The starting design was a 120-residue nanobody (VHH) directed against acyl carrier protein from a flowering plant (Mesangiospermae). Every structure and every effect on binding described here was predicted by computation, not measured.

Target sequence: MAAAAGTSISALSGSRSLQLNQAKPETVNKVCEIVKKQLALPADSAVTGESKFAELGADSLDTVEIVMGLEEEFGISVEEDSAQSILTVQDAADMIEKLAGEKSA

Starting nanobody: EVQLAESGGGLVEPGGSLRLSCAASGRISDILVMGWGRQAPGKQRELVATIDSDGKTRYVDSVKGRFTISRDNAKNTVYLQMNSLKPEDTAVYYCNALREDSDGREYFSWGQGTQVTVSS

Backbone model:
């Protein structure tokens, strides 16, 4: 269906049912860079929001270090009560924006 | 969720020793890593030491040779033996844990913290 007059976000295609409160691309990109740094991956590595930390070679100790790096970069504190646990880069970015939004609000 | 209860903090003179303990309770069957971080006044929290379920450890360089992390899997308790303490070790020390649920999702948590003060 074509966009409604006055706002293109209100009536767009059926893929909108999958349009979650995902992190902005800039946050995802920052997380990608932190992950590359922590895992000592090449700068040109294909790390995307869909990348899983385990598939990038992170073990459980690496995951802890990644979380600490994210806390430092974004000035947040990660807590278990978050429903947004960490499996992929996108999950981490979504968690960061949720926590940063709660802190700023 | 996992509950983390730290103990063992206190005031100690430079060169002294303390042993921190952290007991995990709750959903403890899936804990992969336990460890310690610390936050000095005016600084960001930093990782100090971690230990996984196989006993593999990592330490930040500033504490290597002075601090030893160990784990009692039967009690789900991690210890941090801190020797040769220096004033720069003054911080609130937080226990942490990483667990994984049956769907492969990982959850990271911090404890409430215990104060360590190294001062003459």
């Amino acid at each position: 269906m074509a966009a409604a007059a006055g706002t293109s976000i209100s009536a767009l295609s059926g893929s909108r049912s999958l349009q979650l409160n995902q992190a902005k691309p800039e946050t995802v990109n920052k997380v990608c860079e932190i992950v590359k740094k922590q895992l000592a991956l090449p700068a040109d590595s294909a790390v995307t929001g869909e990348s899983k930390f385990a598939e990038l070679g992170a073990d459980s100790l690496d995951t802890v270090e990644i979380v600490m790096g994210l806390e430092e970069e974004f000035g947040i504190s990660v807590e278990e009560d978050s429903a947004q646990s960490i499996l992929t880069v996108q999950d981490a970015a979504d968690m960061i924006e949720k926590l940063a939004g709660e802190k700023s609000a | 969720e996992v509950q983390l209860a730290e103990s063992g903090g206190g005031l100690v003179e430079p060169g002294g020793s303390l042993r921190l303990s952290c007991a995990a309770s709750g959903r403890i069957s899936d804990i992969l890593v336990m460890g310690w971080g610390r936050q000095a006044p005016g600084k960001q929290r930093e990782l100090v030491a971690t230990i996984d379920s196989d006993g593999k450890t990592r330490y930040v360089d500033s504490v290597k040779g002075r601090f030893t992390i160990s784990r009692d899997n039967a009690k789900n308790t991690v210890y941090l033996q801190m020797n040769s303490l220096k004033p720069e070790d003054t911080a609130v020390y937080y226990c942490n844990a990483l667990r994984e649920d049956s769907d492969g999702r990982e959850y990271f948590s911090w404890g409430q913290g215990t104060q360590v003060t190294v001062s003459s």

Residues are numbered sequentially along each chain, not by an antibody scheme. The nanobody lay along the target helix running from S60 to E72, covering its hydrophobic face with V33 of CDR1, L98 and F108 of CDR3, and framework residues L47 and W110. In CDR2, K56 and R58 formed salt bridges to acidic residues near the start of that helix, while CDR3 ran beside the target loop containing S85 and I86. Each round introduced mutations into the template, meaning the best nanobody up to that point.

## Round 1: F108I

Predicted affinity fell sharply with F108I, and the starting design remained the template. The CDR3 phenylalanine had rested against target V64, V67 and V78, whereas the variant could not be placed with confidence. Isoleucine is also hydrophobic, but its smaller, branched side chain probably could not fill the space occupied by the ring.

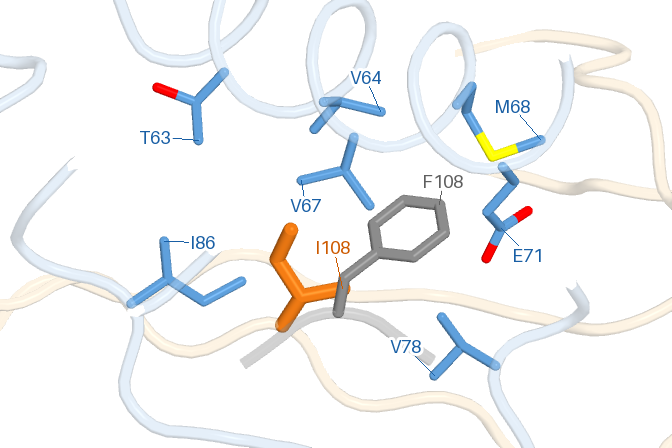
F108I, with the old side chain in gray, the new one in orange, and target residues including V64, V67 and V78 in blue. These views use one predicted model apiece and draw its polar contacts as dashes; the discussion ignores those that don't recur across predictions.

## Round 2: D52I, R58S, Y107L

Together, D52I, R58S and Y107L were predicted to be damaging and were dropped. In CDR2, D52 had touched target L61, and R58 had formed salt bridges with target D59, D62 and E65; in CDR3, Y107 had lain against target S85. No reliable pose emerged for the variant. Short, neutral serine cannot replace those salt bridges, a plausible cause, although no mutation was tested alone.

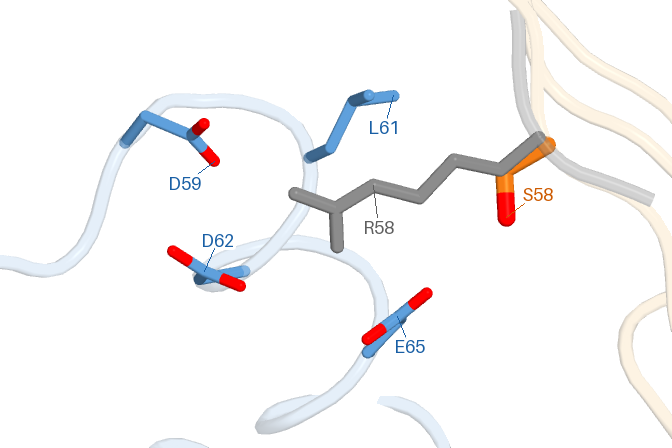
R58S beside target D59, L61, D62 and E65.

## Round 3: V33L, K56N, F108N

The variant carrying V33L, K56N and F108N was far inferior by the score and was discarded. V33 had contacted target S60, L61 and V64, K56 had paired with target D59, and F108 had covered the target's valine patch. The new binding arrangement was uncertain. A polar asparagine facing valines was probably costly, consistent with round 1, but the other mutations may have contributed.

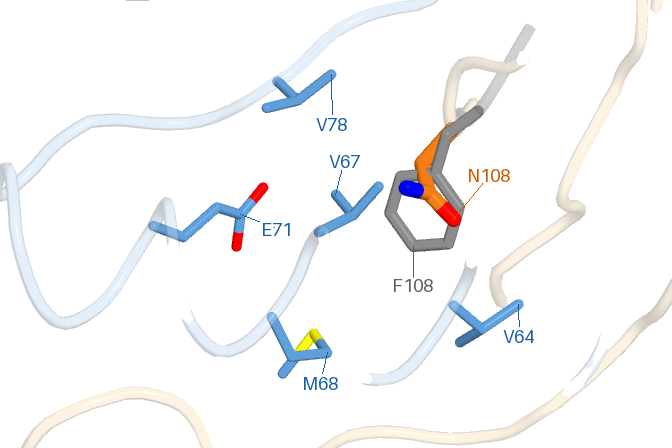
F108N laid onto the earlier design's pose, with target V64, V67, M68, E71 and V78.

## Round 4: I31L

I31L was predicted to be advantageous, and the variant became the template. Neither isomer made steady contact with the target from this CDR1 position. Elsewhere, binder Q44 lost its packing against target E72, and binder R105 its hydrogen bond to target S85. These contacts did not explain the gain.

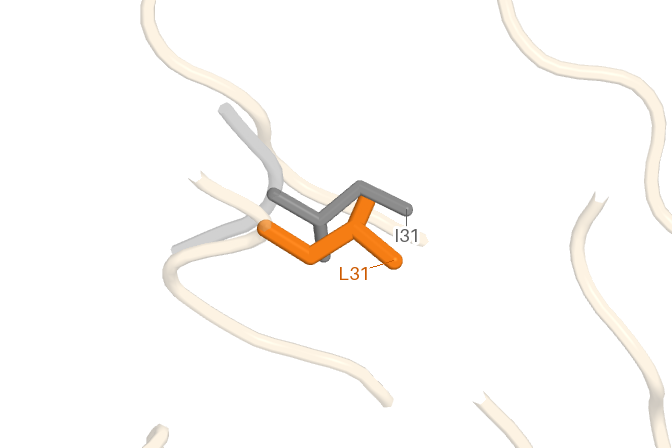
I31L, with no target residue near enough to be drawn.

## Round 5: S53D, K56E, R105N

With S53D, K56E and R105N, predicted affinity fell, so the template was kept. Position 53 in CDR2 had no steady contact before or after. E56 still touched target L61 but lost lysine's salt bridge to target D59, and N105 in CDR3 only grazed target S85 and L87, where arginine had rested on S85. Adding negative charge near an acidic surface may have hurt, though this round could not separate the effects.

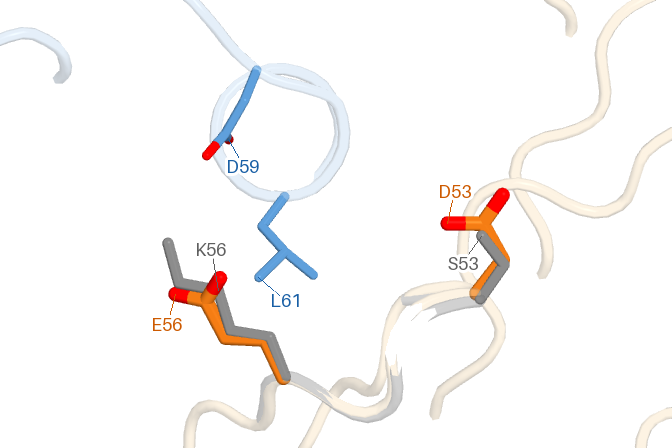
K56E and S53D, shown with target D59 and L61.

## Round 6: L32K, I51W, Y107L

The combination of L32K, I51W and Y107L was predicted to be severely damaging and was not retained. In CDR1, lysine only brushed target S60, which leucine had packed against, and in CDR2, position 51 lost its marginal contact with target L61. In the template, Y107 spanned target A83, Q84 and S85, whereas leucine reached only S85. The salt bridge from binder K56 to target D59 also disappeared. Reduced packing or poor accommodation of the bulky tryptophan could have been responsible.

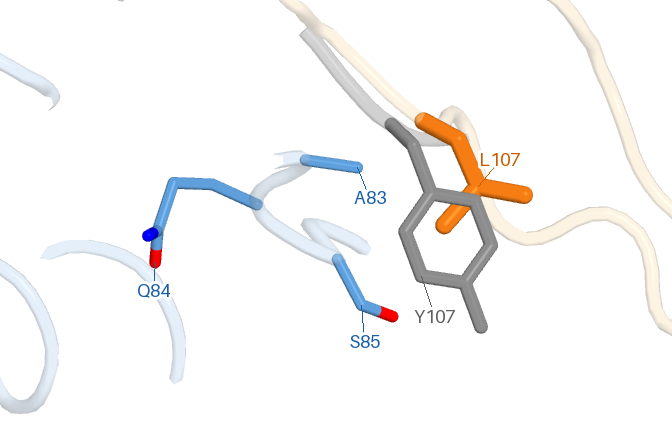
Y107L next to target A83, Q84 and S85.

## Round 7: K56E

On its own, K56E was inferior by the score, leaving the template unchanged. Contact with target L61 persisted, but the salt bridge to target D59 was lost. Elsewhere, binder Y107 lost target A83, while binder R105 gained polar contacts with target S85 and D91. Exchanging an attractive charge pair for like charges probably explained the decline, and perhaps that of round 5.

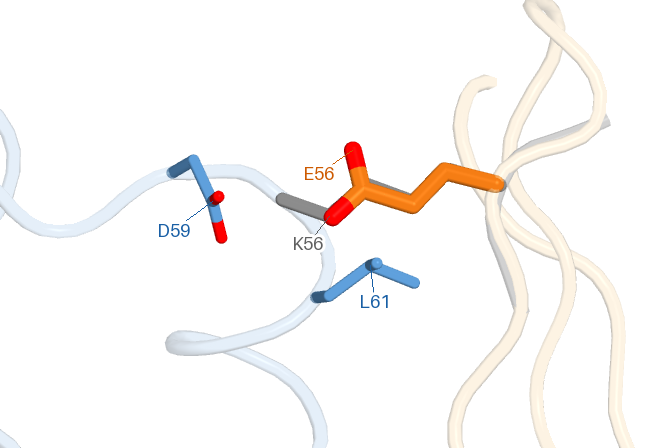
K56E with target D59 and L61.

## Round 8: S29G, K56E, E106L

When S29G, K56E and E106L were combined, predicted affinity rose, and all three entered the template. Position 29 in CDR1 made no steady contact in either form, and E56 again lacked the salt bridge to target D59. In CDR3, L106 kept the backbone hydrogen bond to target I86 and added packing against target I86 and L87.

Because K56E alone had been damaging, the gain presumably came from one or both of its companions. An uncharged residue at 106 may suit this hydrophobic stretch better than glutamate, but an effect of glycine on the shape of CDR1 could not be excluded.

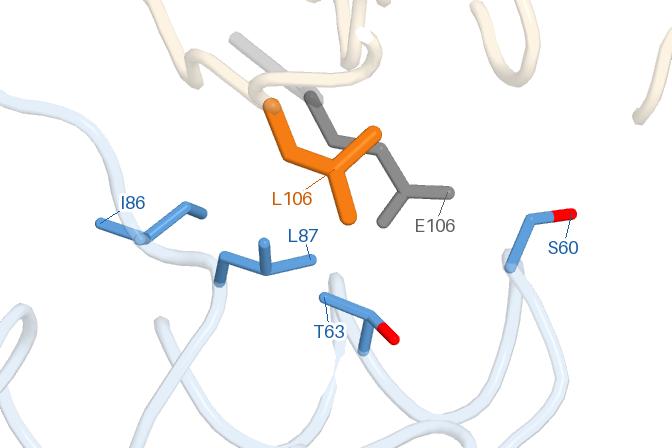
E106L among target S60, T63, I86 and L87.

## Round 9: D52N

D52N was predicted to be tolerated, with no clear change, and was not adopted. Aspartate and asparagine both lay against target L61. The two are similar in size and shape, so this CDR2 contact appeared not to depend on charge.

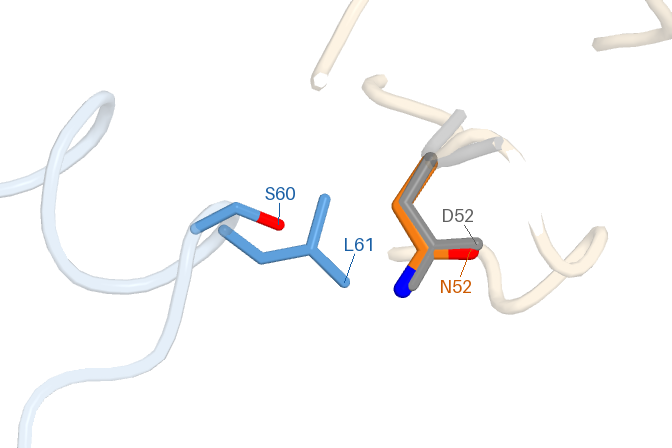
D52N near target S60 and L61.

## Round 10: S53D

S53D left predicted affinity about level, and the template stood. Neither residue made steady contact with the target, which probably explained why the added negative charge carried little cost. This also made S53D a less likely cause of the decline in round 5.

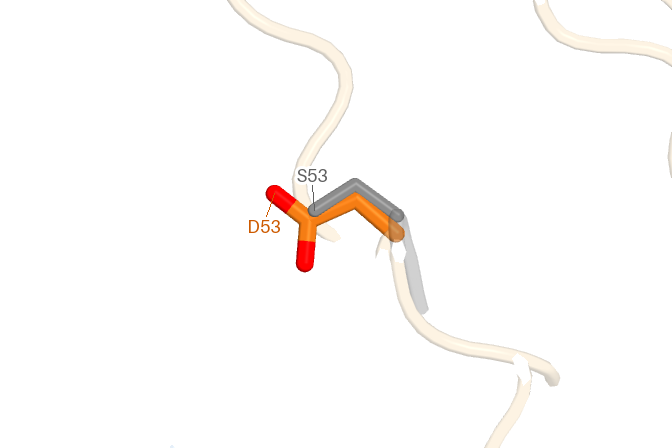
S53D, with no target residue within drawing distance.

## Round 11: L106Q

The L106Q variant was comparable to the template by the score, and leucine was kept. Glutamine preserved the backbone hydrogen bond to target I86 and the packing against target L87, but no longer packed against I86. A strongly hydrophobic side chain thus seemed unnecessary. If position 106 contributed in round 8, removal of the charge or contact with target L87 would fit both substitutions.

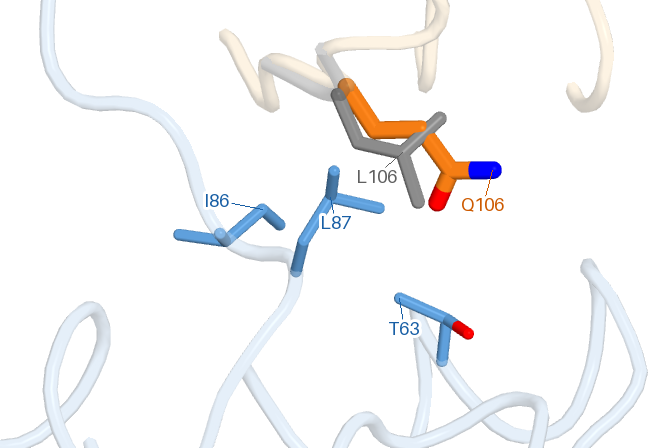
L106Q alongside target T63, I86 and L87.

## Round 12: L98S

L98S caused a large fall in predicted affinity and was rejected. This CDR3 leucine had covered target S60, T63 and V64, whereas serine scarcely reached V64. In the framework, L47 also lost target V64, and Q44 exchanged its contacts with target E72 for one with G75. The small polar side chain probably left a gap at the centre of the interface.

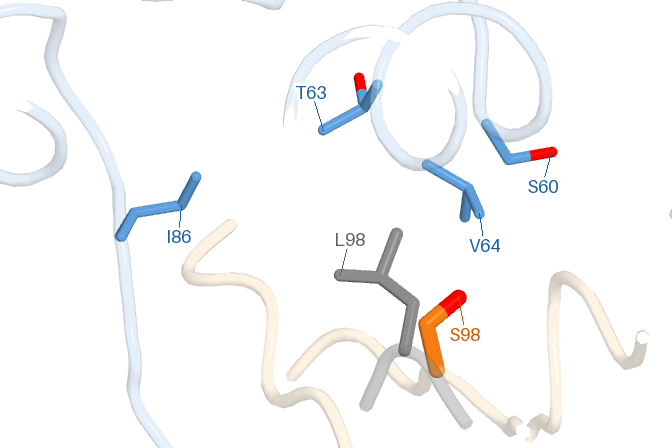
L98S facing target S60, T63, V64 and I86.

## Round 13: L98Y

L98Y was predicted to be strongly damaging, so leucine stayed. Tyrosine retained contact with target T63 and V64 but not S60. Binder L106 also lost target L87, and binder Y107 lost target A83 and Q84, suggesting that the larger ring disturbed the seating of CDR3. Taken with round 12, this pointed to a need for a medium-sized hydrophobic residue.

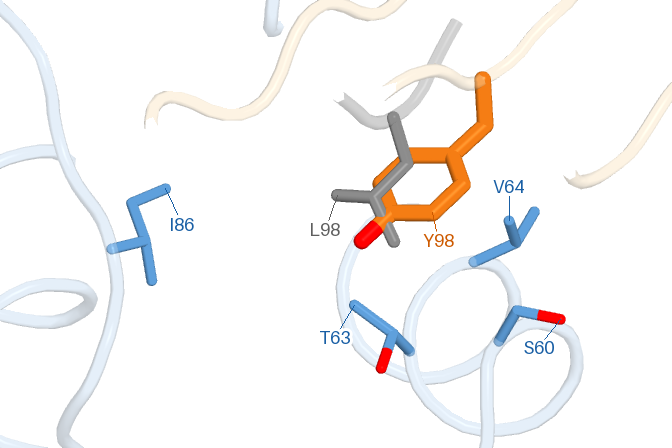
L98Y with target S60, T63, V64 and I86.

## Round 14: V33W

With V33W, the design was far inferior by the score and was set aside. The CDR1 valine had fitted against target S60, L61 and V64, but the tryptophan variant gave no dependable model of the complex. The indole ring was probably too large for a position so close to the helix.

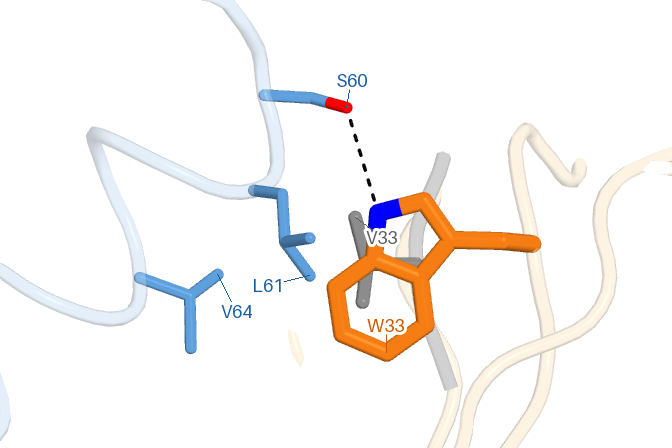
V33W beside target S60, L61 and V64.

## Round 15: R105N

Predicted affinity rose with R105N, which was carried into the template. Asparagine rested against target S85 just as arginine had, and binder Q44 lost its hydrogen bond to the backbone of target E72, so the contacts offered no clear reason for the gain. The same CDR3 mutation had been part of the damaging combination in round 5, on an earlier template, illustrating that a group's outcome need not apply to each member.

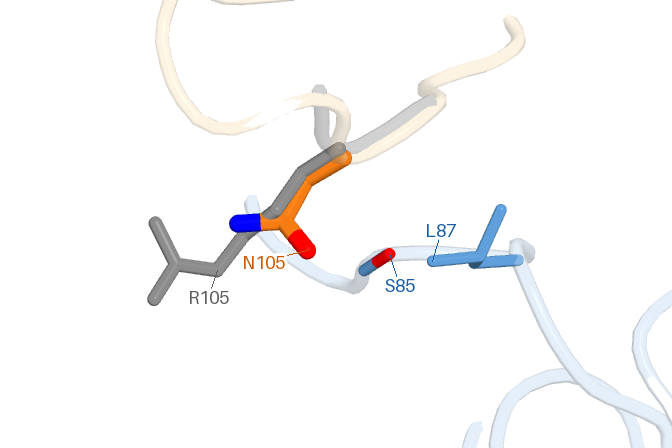
R105N near target S85 and L87.

## Round 16: V33Y

V33Y was predicted to be highly damaging, and valine was retained. Where valine had met target S60, L61 and V64, no contacts could be assigned to tyrosine because the variant's placement was unreliable. As with tryptophan, the likely cause was too little room for an aromatic ring.

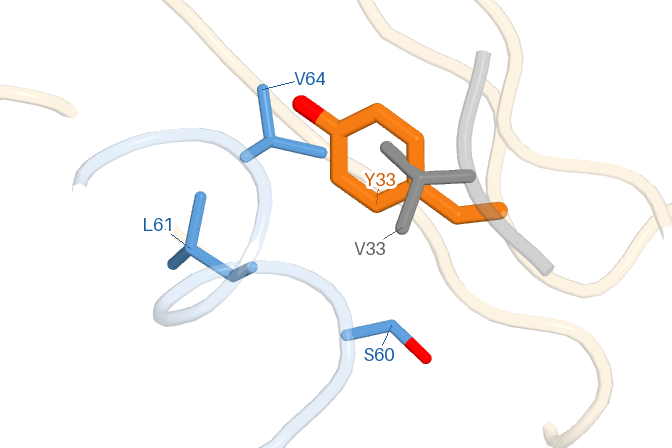
V33Y shown with target S60, L61 and V64.

## Round 17: D52N

Repeated on the updated template, D52N left predicted affinity essentially unchanged and was not kept. Position 52 still touched target L61. Binder E1 lost both its packing against target D81 and its proximity to that like charge, changes that may have offset each other. The result agreed with round 9.

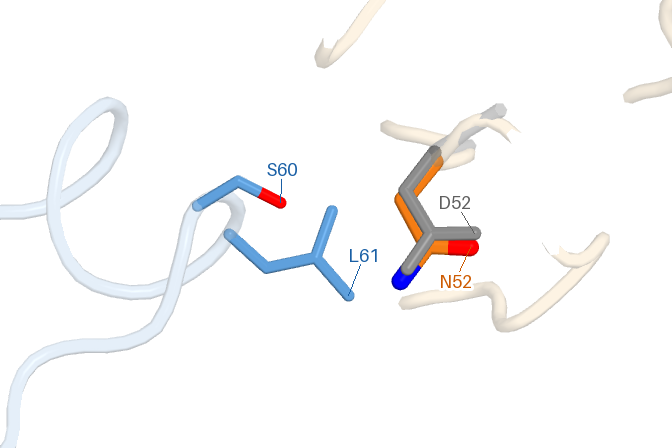
D52N next to target S60 and L61.

## The resulting design and the target's preferences

The best design was the template from round 15, carrying S29G, I31L, K56E, R105N and E106L. It was far superior to the starting design by the score, and its interface was predicted with moderate confidence.

Final nanobody: EVQLAESGGGLVEPGGSLRLSCAASGRIGDLLVMGWGRQAPGKQRELVATIDSDGETRYVDSVKGRFTISRDNAKNTVYLQMNSLKPEDTAVYYCNALREDSDGNLYFSWGQGTQVTVSS

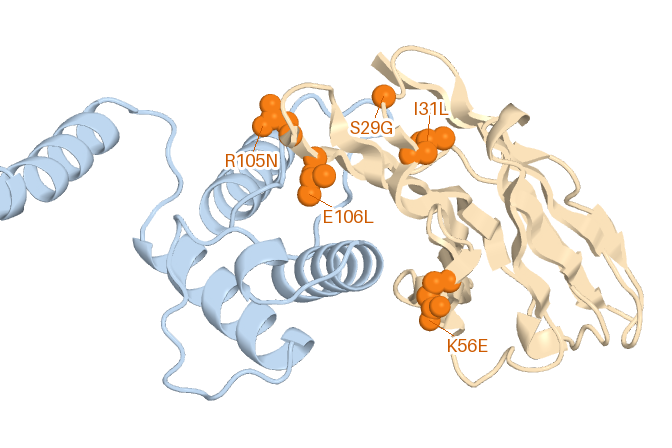
The whole final complex, with the target in pale blue, the binder in pale orange, and side chains that differ from the start as orange spheres.

The predictions favored a closely fitted hydrophobic core around target V64: a compact valine at binder position 33, leucine at 98 and phenylalanine at 108, flanked by L47 and W110, which were not varied. Beside the target loop, they favored an uncharged residue at 106, either leucine or glutamine, with its backbone bonded to target I86, and asparagine over arginine at 105. Leucine was preferred at 31 for no evident reason, while D52N and S53D made little difference.

Positive charge in CDR2 appeared to suit the acidic patch of target D59, D62 and E65. R58 supplied the salt bridges there, and lysine was preferred at 56 when tested alone, even though the final design carried glutamate. The predictions argued against large aromatics at 33, serine or tyrosine at 98, and loss of the ring at 108. Less certainly, since these were changed only in combinations, they also favored keeping R58 and Y107.